Side-chain variants of a helical minibinder against hydroxysteroid dehydrogenase-like protein 2

The target was hydroxysteroid dehydrogenase-like protein 2 from Bacteroidota, or possibly one domain of it: MNVREFLMDLPSKISPEAIEGKESLFHFLISGEEGGNFTARIKDGKAEVIEGLEDEPKCVIKTSDSVFSKILSGKQNPQMAVFTGKLKISNLSEMMKFAKVLGLM

The starting design was a minibinder of 84 residues: SNVDFEAMTDAEIKAWVQKGVRRMLAIIKMLKTDKQALGFAQAILEYLVRDHGLSKKTEARFKKALEKEILKAFRKAMREAAAQ

A model of the two together, with the target as the first chain:
């Protein structure tokens, strides 16, 4: 599954219970030919993902399309990607609250 | 990346490890014991060996640096939490 397909389909896979009472906003800056920029919003028991960078993010997630794809397929440990600098997360505490929901666990 | 771990000096290894520790501070602060901190260091070492095929000499140098720097950061975090 490529980066765009995963992120754009993410709202259909999130149970309202997993995000009930939670609010956050993420930017995904994915480099490479198969990458792109995306905004993920969690608010009022709903998740939305759009192409482009909108609003003020609580957390920015920056990586390459190849690293992200490897994380999604289980070929790259995301914690090791953070340690080595292959996955940059501006607010790790915020990301950890939503890591399973965002497919980063 | 084209990082040549075999060519690094001890100072360069220390600096590289310190950068990784800074990236992971939020996770290191969640650890509870020295044993968990050393386990985290071991997991990183195993990943580096698998990903880069380190010589036994270089593996030992990274092991020493990882254990020292992660345990130091963990213990500092525990002292700061206890002072709160």
């Amino acid at each position: 599954m490529n980066v765009r397909e995963f992120l754009m389909d993410l709202p259909s896979k999130i149970s309202p219970e997993a995000i009930e009472g939670k609010e956050s906003l993420f930017h995904f800056l994915i480099s490479g030919e198969e990458g792109g920029n995306f905004t993920a919003r969690i608010k009022d028991g709903k998740a939305e993902v759009i192409e482009g960078l909108e609003d003020e993010p609580k957390c920015v997630i920056k990586t390459s399309d190849s690293v992200f794809s490897k994380i999604l397929s289980g070929k790259q440990n995301p914690q090791m990607a953070v340690f080595t600098g292959k996955l940059k997360i501006s607010n790790l505490s915020e990301m950890m609250k939503f890591a399973k929901v965002l497919g980063l666990m | 990346s084209n990082v040549d771990f075999e060519a690094m000096t001890d100072a360069e290894i220390k600096a590289w490890v310190q950068k990784g520790v800074r990236r992971m501070l939020a996770i290191i602060k969640m650890l509870k014991t020295d044993k968990q901190a050393l386990g985290f260091a071991q997991a990183i070492l195993e990943y580096l060996v698998r990903d880069h095929g380190l010589s036994k000499k270089t593996e030992a140098r990274f092991k020493k640096a990882l254990e020292k720097e992660i345990l130091k950061a963990f213990r500092k975090a525990m002292r700061e939490a206890a002072a709160q």

The site on the target was largely helical. It combined the nonpolar side chains of M80, V82, F83, L92 and M96 with the polar Q79 and T84, and took in the loop residues K75, N77 and G85. In the starting binder, helix 1 presented W16, R23, M24, A26 and I27 to the target, helix 2 presented I44, Y47 and D51, and helix 3 supplied L66. None of these binders was made or assayed, and all structures and binding outcomes were predictions. Each mutant was built from the running best, initially the starting design, and compared with it.

The first mutant carried A43L in binder helix 2, where alanine had only grazed target M80. Computationally, it bound comparably to the running best, and the mutation was not kept. The leucine brushed target Q79. Binder Y47 gained packing and a hydrogen bond with target N77, and binder L48 met target M80, but binder I27 left target Q79 and the salt bridge from binder D51 to target K86 was lost. These gains and losses may have cancelled.

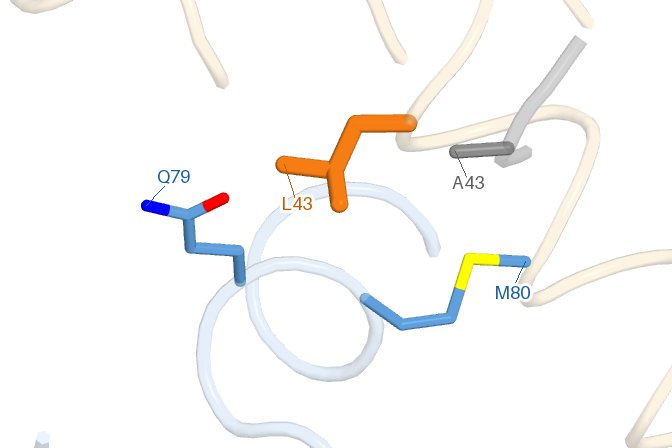
A43L beside target Q79 and M80, with the old side chain in gray, the new one in orange and the target residues in blue. The close-ups each come from a single predicted structure, whose polar contacts are dashed; a bond that most other predictions lack is treated as absent in the text.

M24A shortened a helix 1 methionine that had lain against target Q79, V82 and F83. The predicted affinity exceeded that of the running best, and the mutation was carried forward. Alanine retained only the contact with F83, but binder I27 now reached target V82, binder F40 met target F83, and binder R23 shifted from target V82 to T84. The methionine had probably taken up room that its neighbors needed to settle against the target.

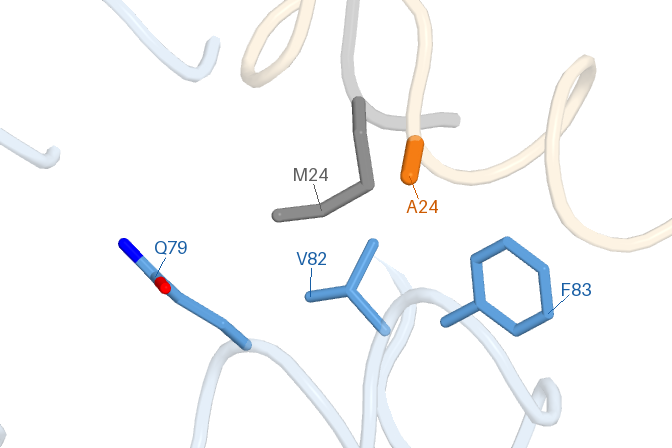
M24A with target Q79, V82 and F83.

G20K placed a long, positively charged side chain in helix 1, where glycine had made marginal contact with target F83. Predicted affinity was greatly diminished, and the M24A design remained the running best. No reliable bound arrangement emerged for the mutant. A plausible reading was that the helix passed too close to the target here to admit a lysine.

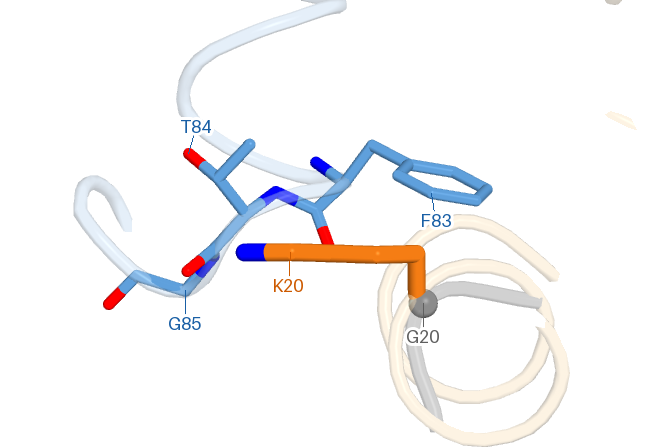
G20K, laid onto the pose of the earlier design, with target F83, T84 and G85.

A24W put tryptophan in place of the new alanine, which rested on target F83. With this mutation, modelled binding became far worse, and alanine stayed. The mutant could not be placed on the target with confidence. Since alanine had already outperformed methionine, the still bulkier indole ring probably crowded the interface.

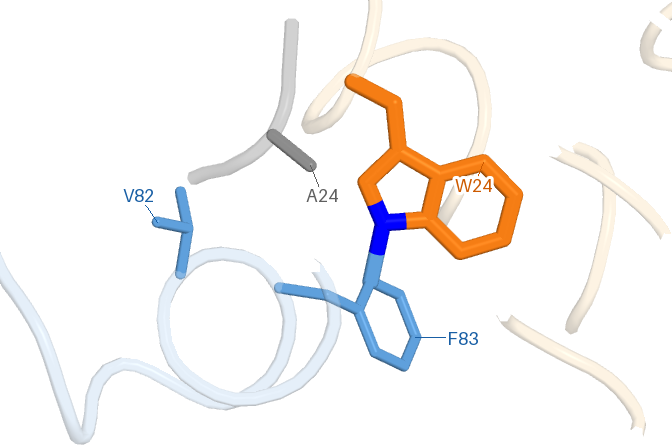
A24W with target V82 and F83.

W16Y exchanged one aromatic residue for another in helix 1, where tryptophan had covered target F83 and T84. Computed affinity was essentially flat, and the running best was unchanged. Tyrosine only skimmed the same residues, which suggested that the fuller contact of tryptophan added little net benefit.

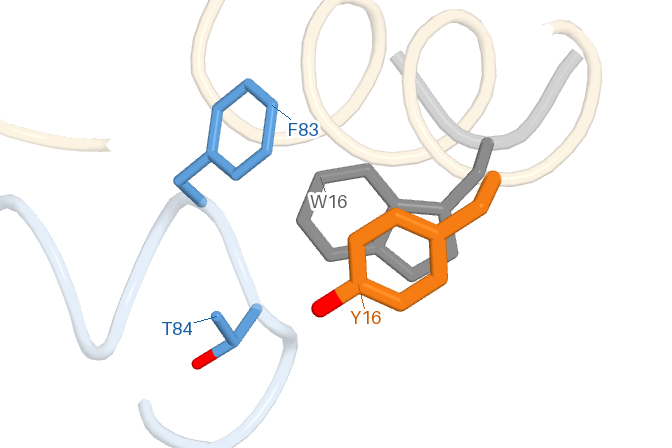
W16Y with target F83 and T84.

F40S replaced a helix 2 phenylalanine, which had leaned on target F83, with a small polar residue. Once serine was introduced, the design became a weaker binder in the prediction, and phenylalanine was retained. Serine made no persistent contact with the target. The likely cost was the loss of packing between aromatic rings, which buries nonpolar surface in a way that a short hydroxyl side chain cannot.

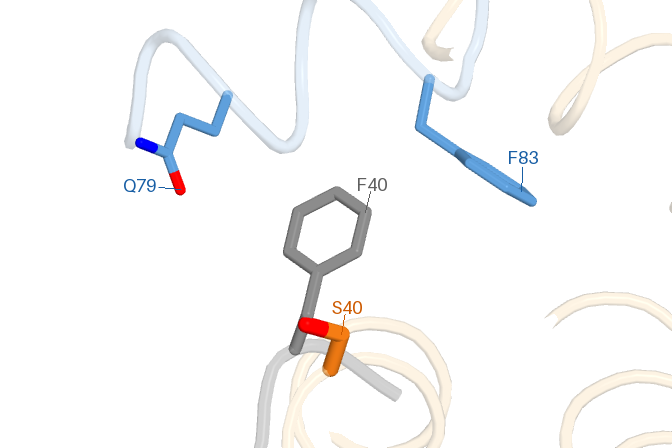
F40S with target Q79 and F83.

R23N altered a helix 1 arginine that had formed a hydrogen bond to the backbone of target F83 and lain along target T84 and G85. Computationally, the mutant compared favorably with the running best, and M24A + R23N took over that role. Asparagine preserved the backbone hydrogen bond and packed against F83 itself in place of T84 and G85, while binder M30 lost contact with target M96. A short amide has less flexibility to surrender on binding than arginine, so it may have supplied the hydrogen bond at a lower cost.

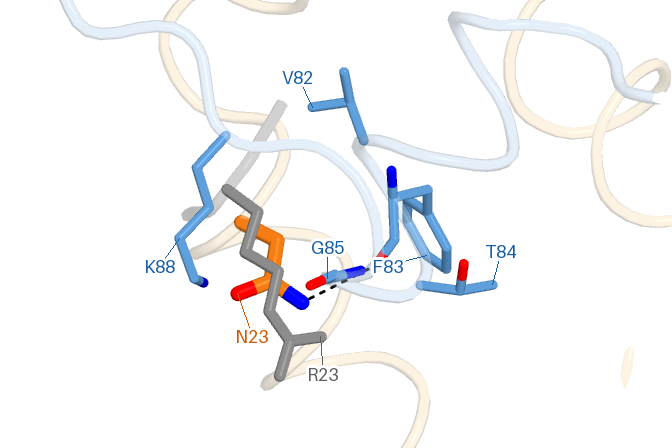
R23N with target V82, F83, T84, G85 and K88.

L66V trimmed the helix 3 leucine that had reached target F83. The expected affinity about equalled that of the running best, which kept its leucine. Valine had no lasting contact with the target, so this approach to F83 appeared to contribute little.

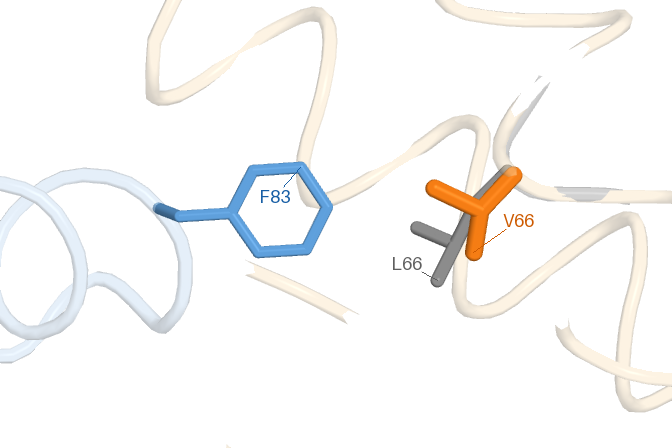
L66V with target F83.

G20D introduced a short acidic side chain at the binder glycine lying just within reach of target F83. Predicted affinity fell far below that of the running best, and the mutation was dropped. No dependable model of the complex was obtained. Burying a carboxylate beside an aromatic ring would be costly, but the similar result with lysine pointed to a lack of space more than to the sign of the charge.

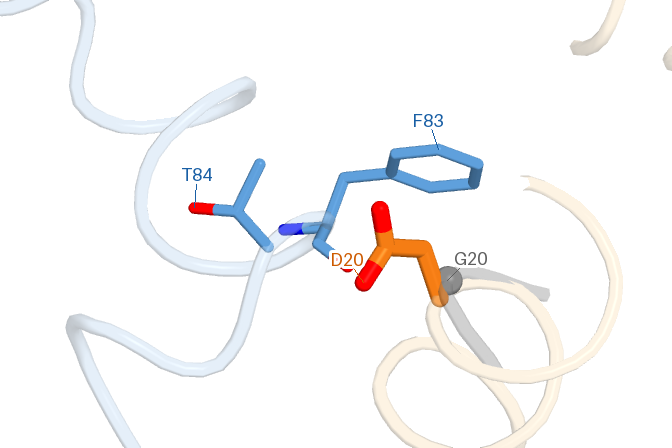
G20D with target F83 and T84.

G20V put a nonpolar, branched residue in place of the same glycine next to target F83. In this case, computed binding became much worse, and glycine was kept. The position of the binder on the target was again uncertain. With positive, negative and nonpolar side chains all disfavored, the simplest inference was that close approach depended on having almost no bulk at this position.

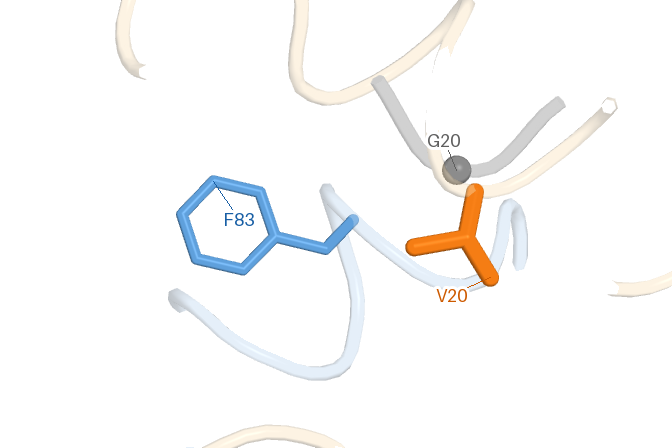
G20V with target F83.

V21F enlarged the adjacent binder valine, which had only brushed target F83. Predicted affinity stayed about level, and the mutation was not adopted. The new ring packed against F83, and binder Y47 gained packing and a hydrogen bond with target N77. However, binder A24, I27 and F40 lost their contacts with target F83, Q79 and M80, respectively. The ring seemed to redistribute the packing without improving it.

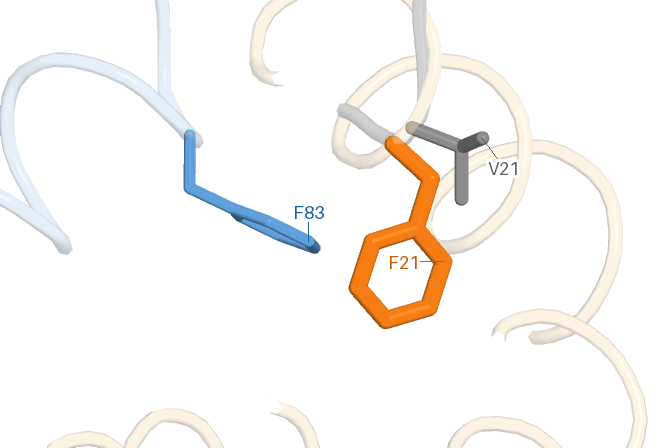
V21F with target F83.

A24W was next made in the design containing N23, where the alanine still sat against target F83. Once tryptophan was introduced, the mutant was predicted to be a far weaker binder, and it was set aside. It yielded no trustworthy bound structure. Shortening the neighboring residue had apparently not opened enough room for an indole.

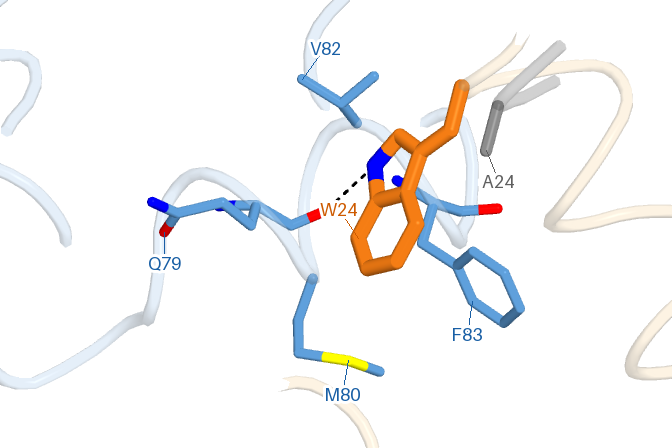
A24W with target Q79, M80, V82 and F83.

I27F changed a helix 1 isoleucine that had spanned target Q79, V82 and L92. Computationally, the mutant bound less well than the running best, so isoleucine remained. Phenylalanine kept the contacts with Q79 and L92 but lost V82. A branched aliphatic side chain probably fitted among these residues better than a flat, rigid ring.

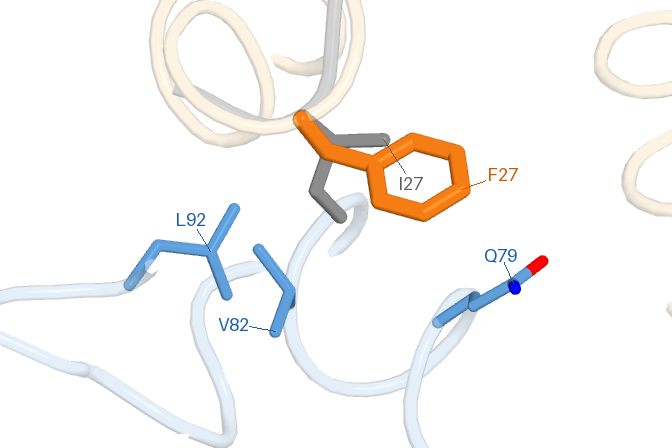
I27F with target Q79, V82 and L92.

A43L was then made in the M24A + R23N design, whose A43 lay in slight contact with target M80. The predicted affinity conferred by leucine exceeded that of the running best, and the mutation was carried forward. Leucine now packed against target Q79. Binder F40 moved from target M80 to Q79, while binder Y47 and L48 gained contacts with target N77 and M80, respectively. In the starting design, the same leucine had merely brushed Q79 and made no clear difference. The intervening mutations may have seated helix 2 so that the longer side chain became useful, although their separate parts in this were not isolated.

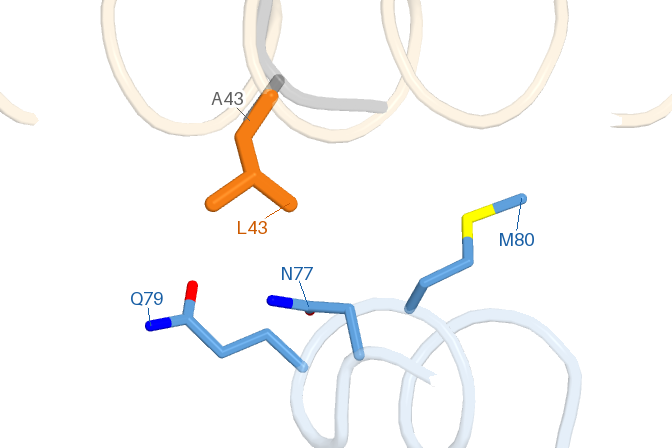
A43L with target N77, Q79 and M80.

A24W was also made in the design containing both N23 and L43, again replacing an alanine in contact with target F83. Modelled affinity was sharply diminished, and the running best stood. This time the contacts could be read: tryptophan lay against target Q79, V82 and F83 and formed a hydrogen bond to the Q79 backbone. Meanwhile, binder I27 lost target Q79 and V82, and binder M30 lost target L92. The indole appeared to make its own contacts by propping the next turns of helix 1 away from the target, consistent with the preference for alanine in every comparison at this position.

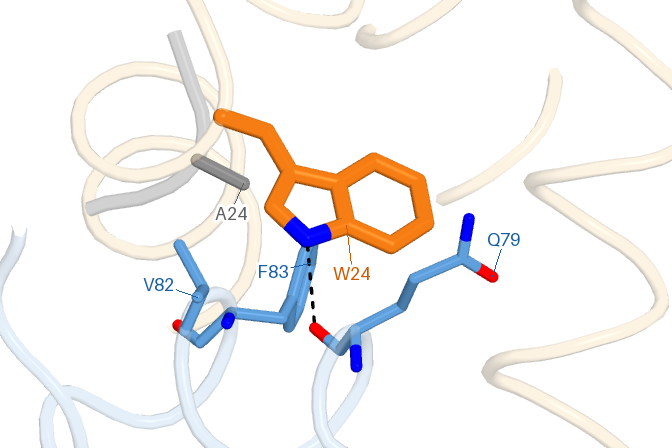
A24W with target Q79, V82 and F83.

V21A reduced the helix 1 valine at the fringe of target F83. With this mutation, predicted binding stayed about where it was, and valine was retained. Alanine likewise only grazed F83, while binder I70 gained a contact with that residue. Taken with V21F, the result suggested that position 21 tolerated nonpolar side chains of quite different sizes, unlike the glycine beside it.

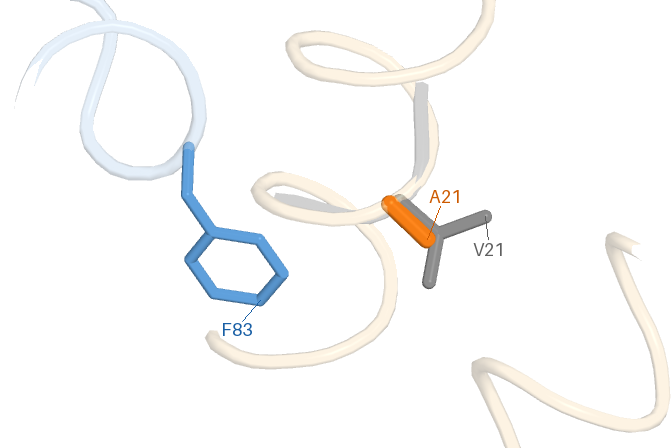
V21A with target F83.

A26W placed an indole in helix 1 where alanine had rested against target L92. Computed affinity was down by a large margin, and the mutation was not kept. Tryptophan reached target V82, L92, M95 and M96, but binder I27 and M30 both lost their hold on L92. As at position 24, a large residue with extensive contacts of its own had probably displaced better-fitting neighbors.

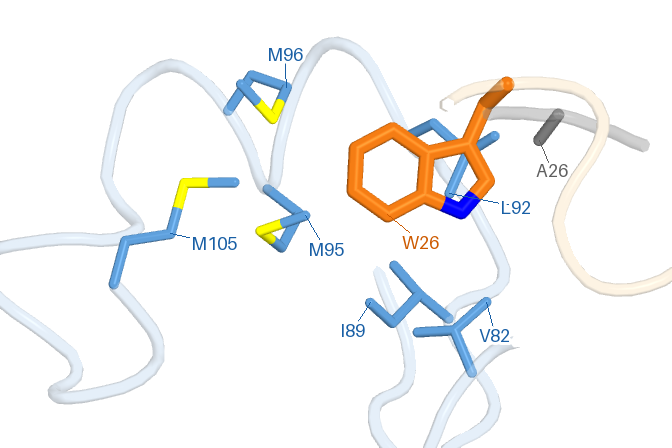
A26W with target V82, I89, L92, M95, M96 and M105.

I44Q substituted a polar amide for the helix 2 isoleucine that had bridged target M80 and F83. Once glutamine was introduced, the design was expected to bind more weakly, and isoleucine stayed. Glutamine kept the contact with F83 but lost M80. The likely penalties were the reduced nonpolar packing and the removal of water from an amide beside hydrophobic side chains.

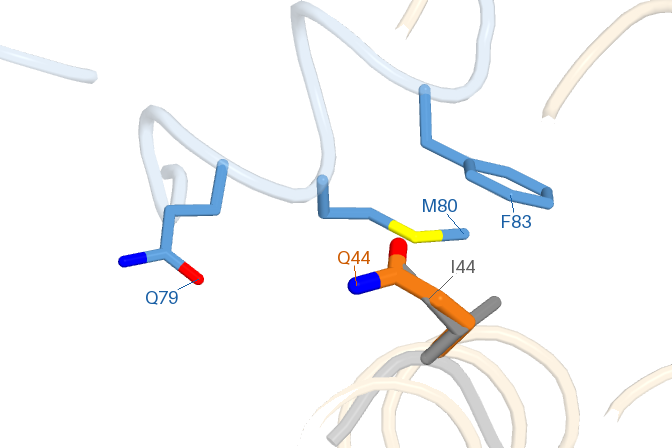
I44Q with target Q79, M80 and F83.

The best design overall carried M24A + R23N + A43L. Its interface was modelled with confidence, and it was predicted to bind far better than the starting design. Its sequence was: SNVDFEAMTDAEIKAWVQKGVRNALAIIKMLKTDKQALGFAQLILEYLVRDHGLSKKTEARFKKALEKEILKAFRKAMREAAAQ

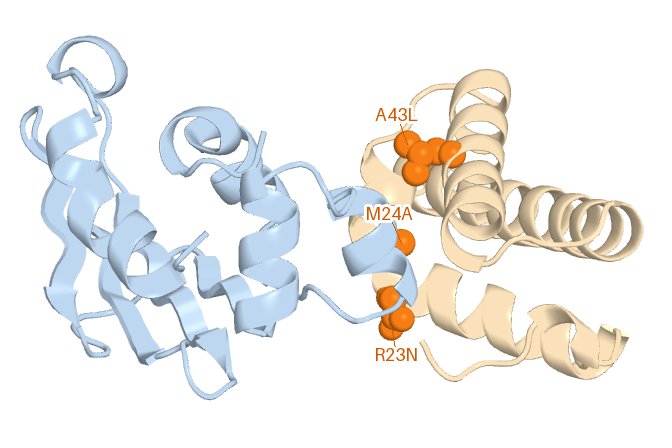
The whole final complex, with the target in pale blue, the binder in pale orange and the side chains of M24A + R23N + A43L as orange spheres.

The predictions favored a binder that closed around target F83, with small residues where helix 1 approached it and larger nonpolar residues on helix 2. On helix 1, this meant glycine at position 20, alanine at 24, and asparagine in preference to arginine at 23 for the hydrogen bond to the F83 backbone. Farther along, a small A26 and a branched I27 suited the target surface around V82 and L92. On helix 2, the preferred residues were an aromatic F40 against target Q79 and F83, an aliphatic I44 against target M80 and F83, and, with A24 and N23 in place, a leucine at 43 against target Q79. Binder positions 16, 21 and 66 tolerated the substitutions tried.

The predictions disfavored added bulk at binder positions 20, 24 and 26 most strongly, followed by phenylalanine at 27 and polar replacements at 40 and 44. Across this site, they favored side chains that let their neighbors reach the target over those that gained contacts at their neighbors' expense.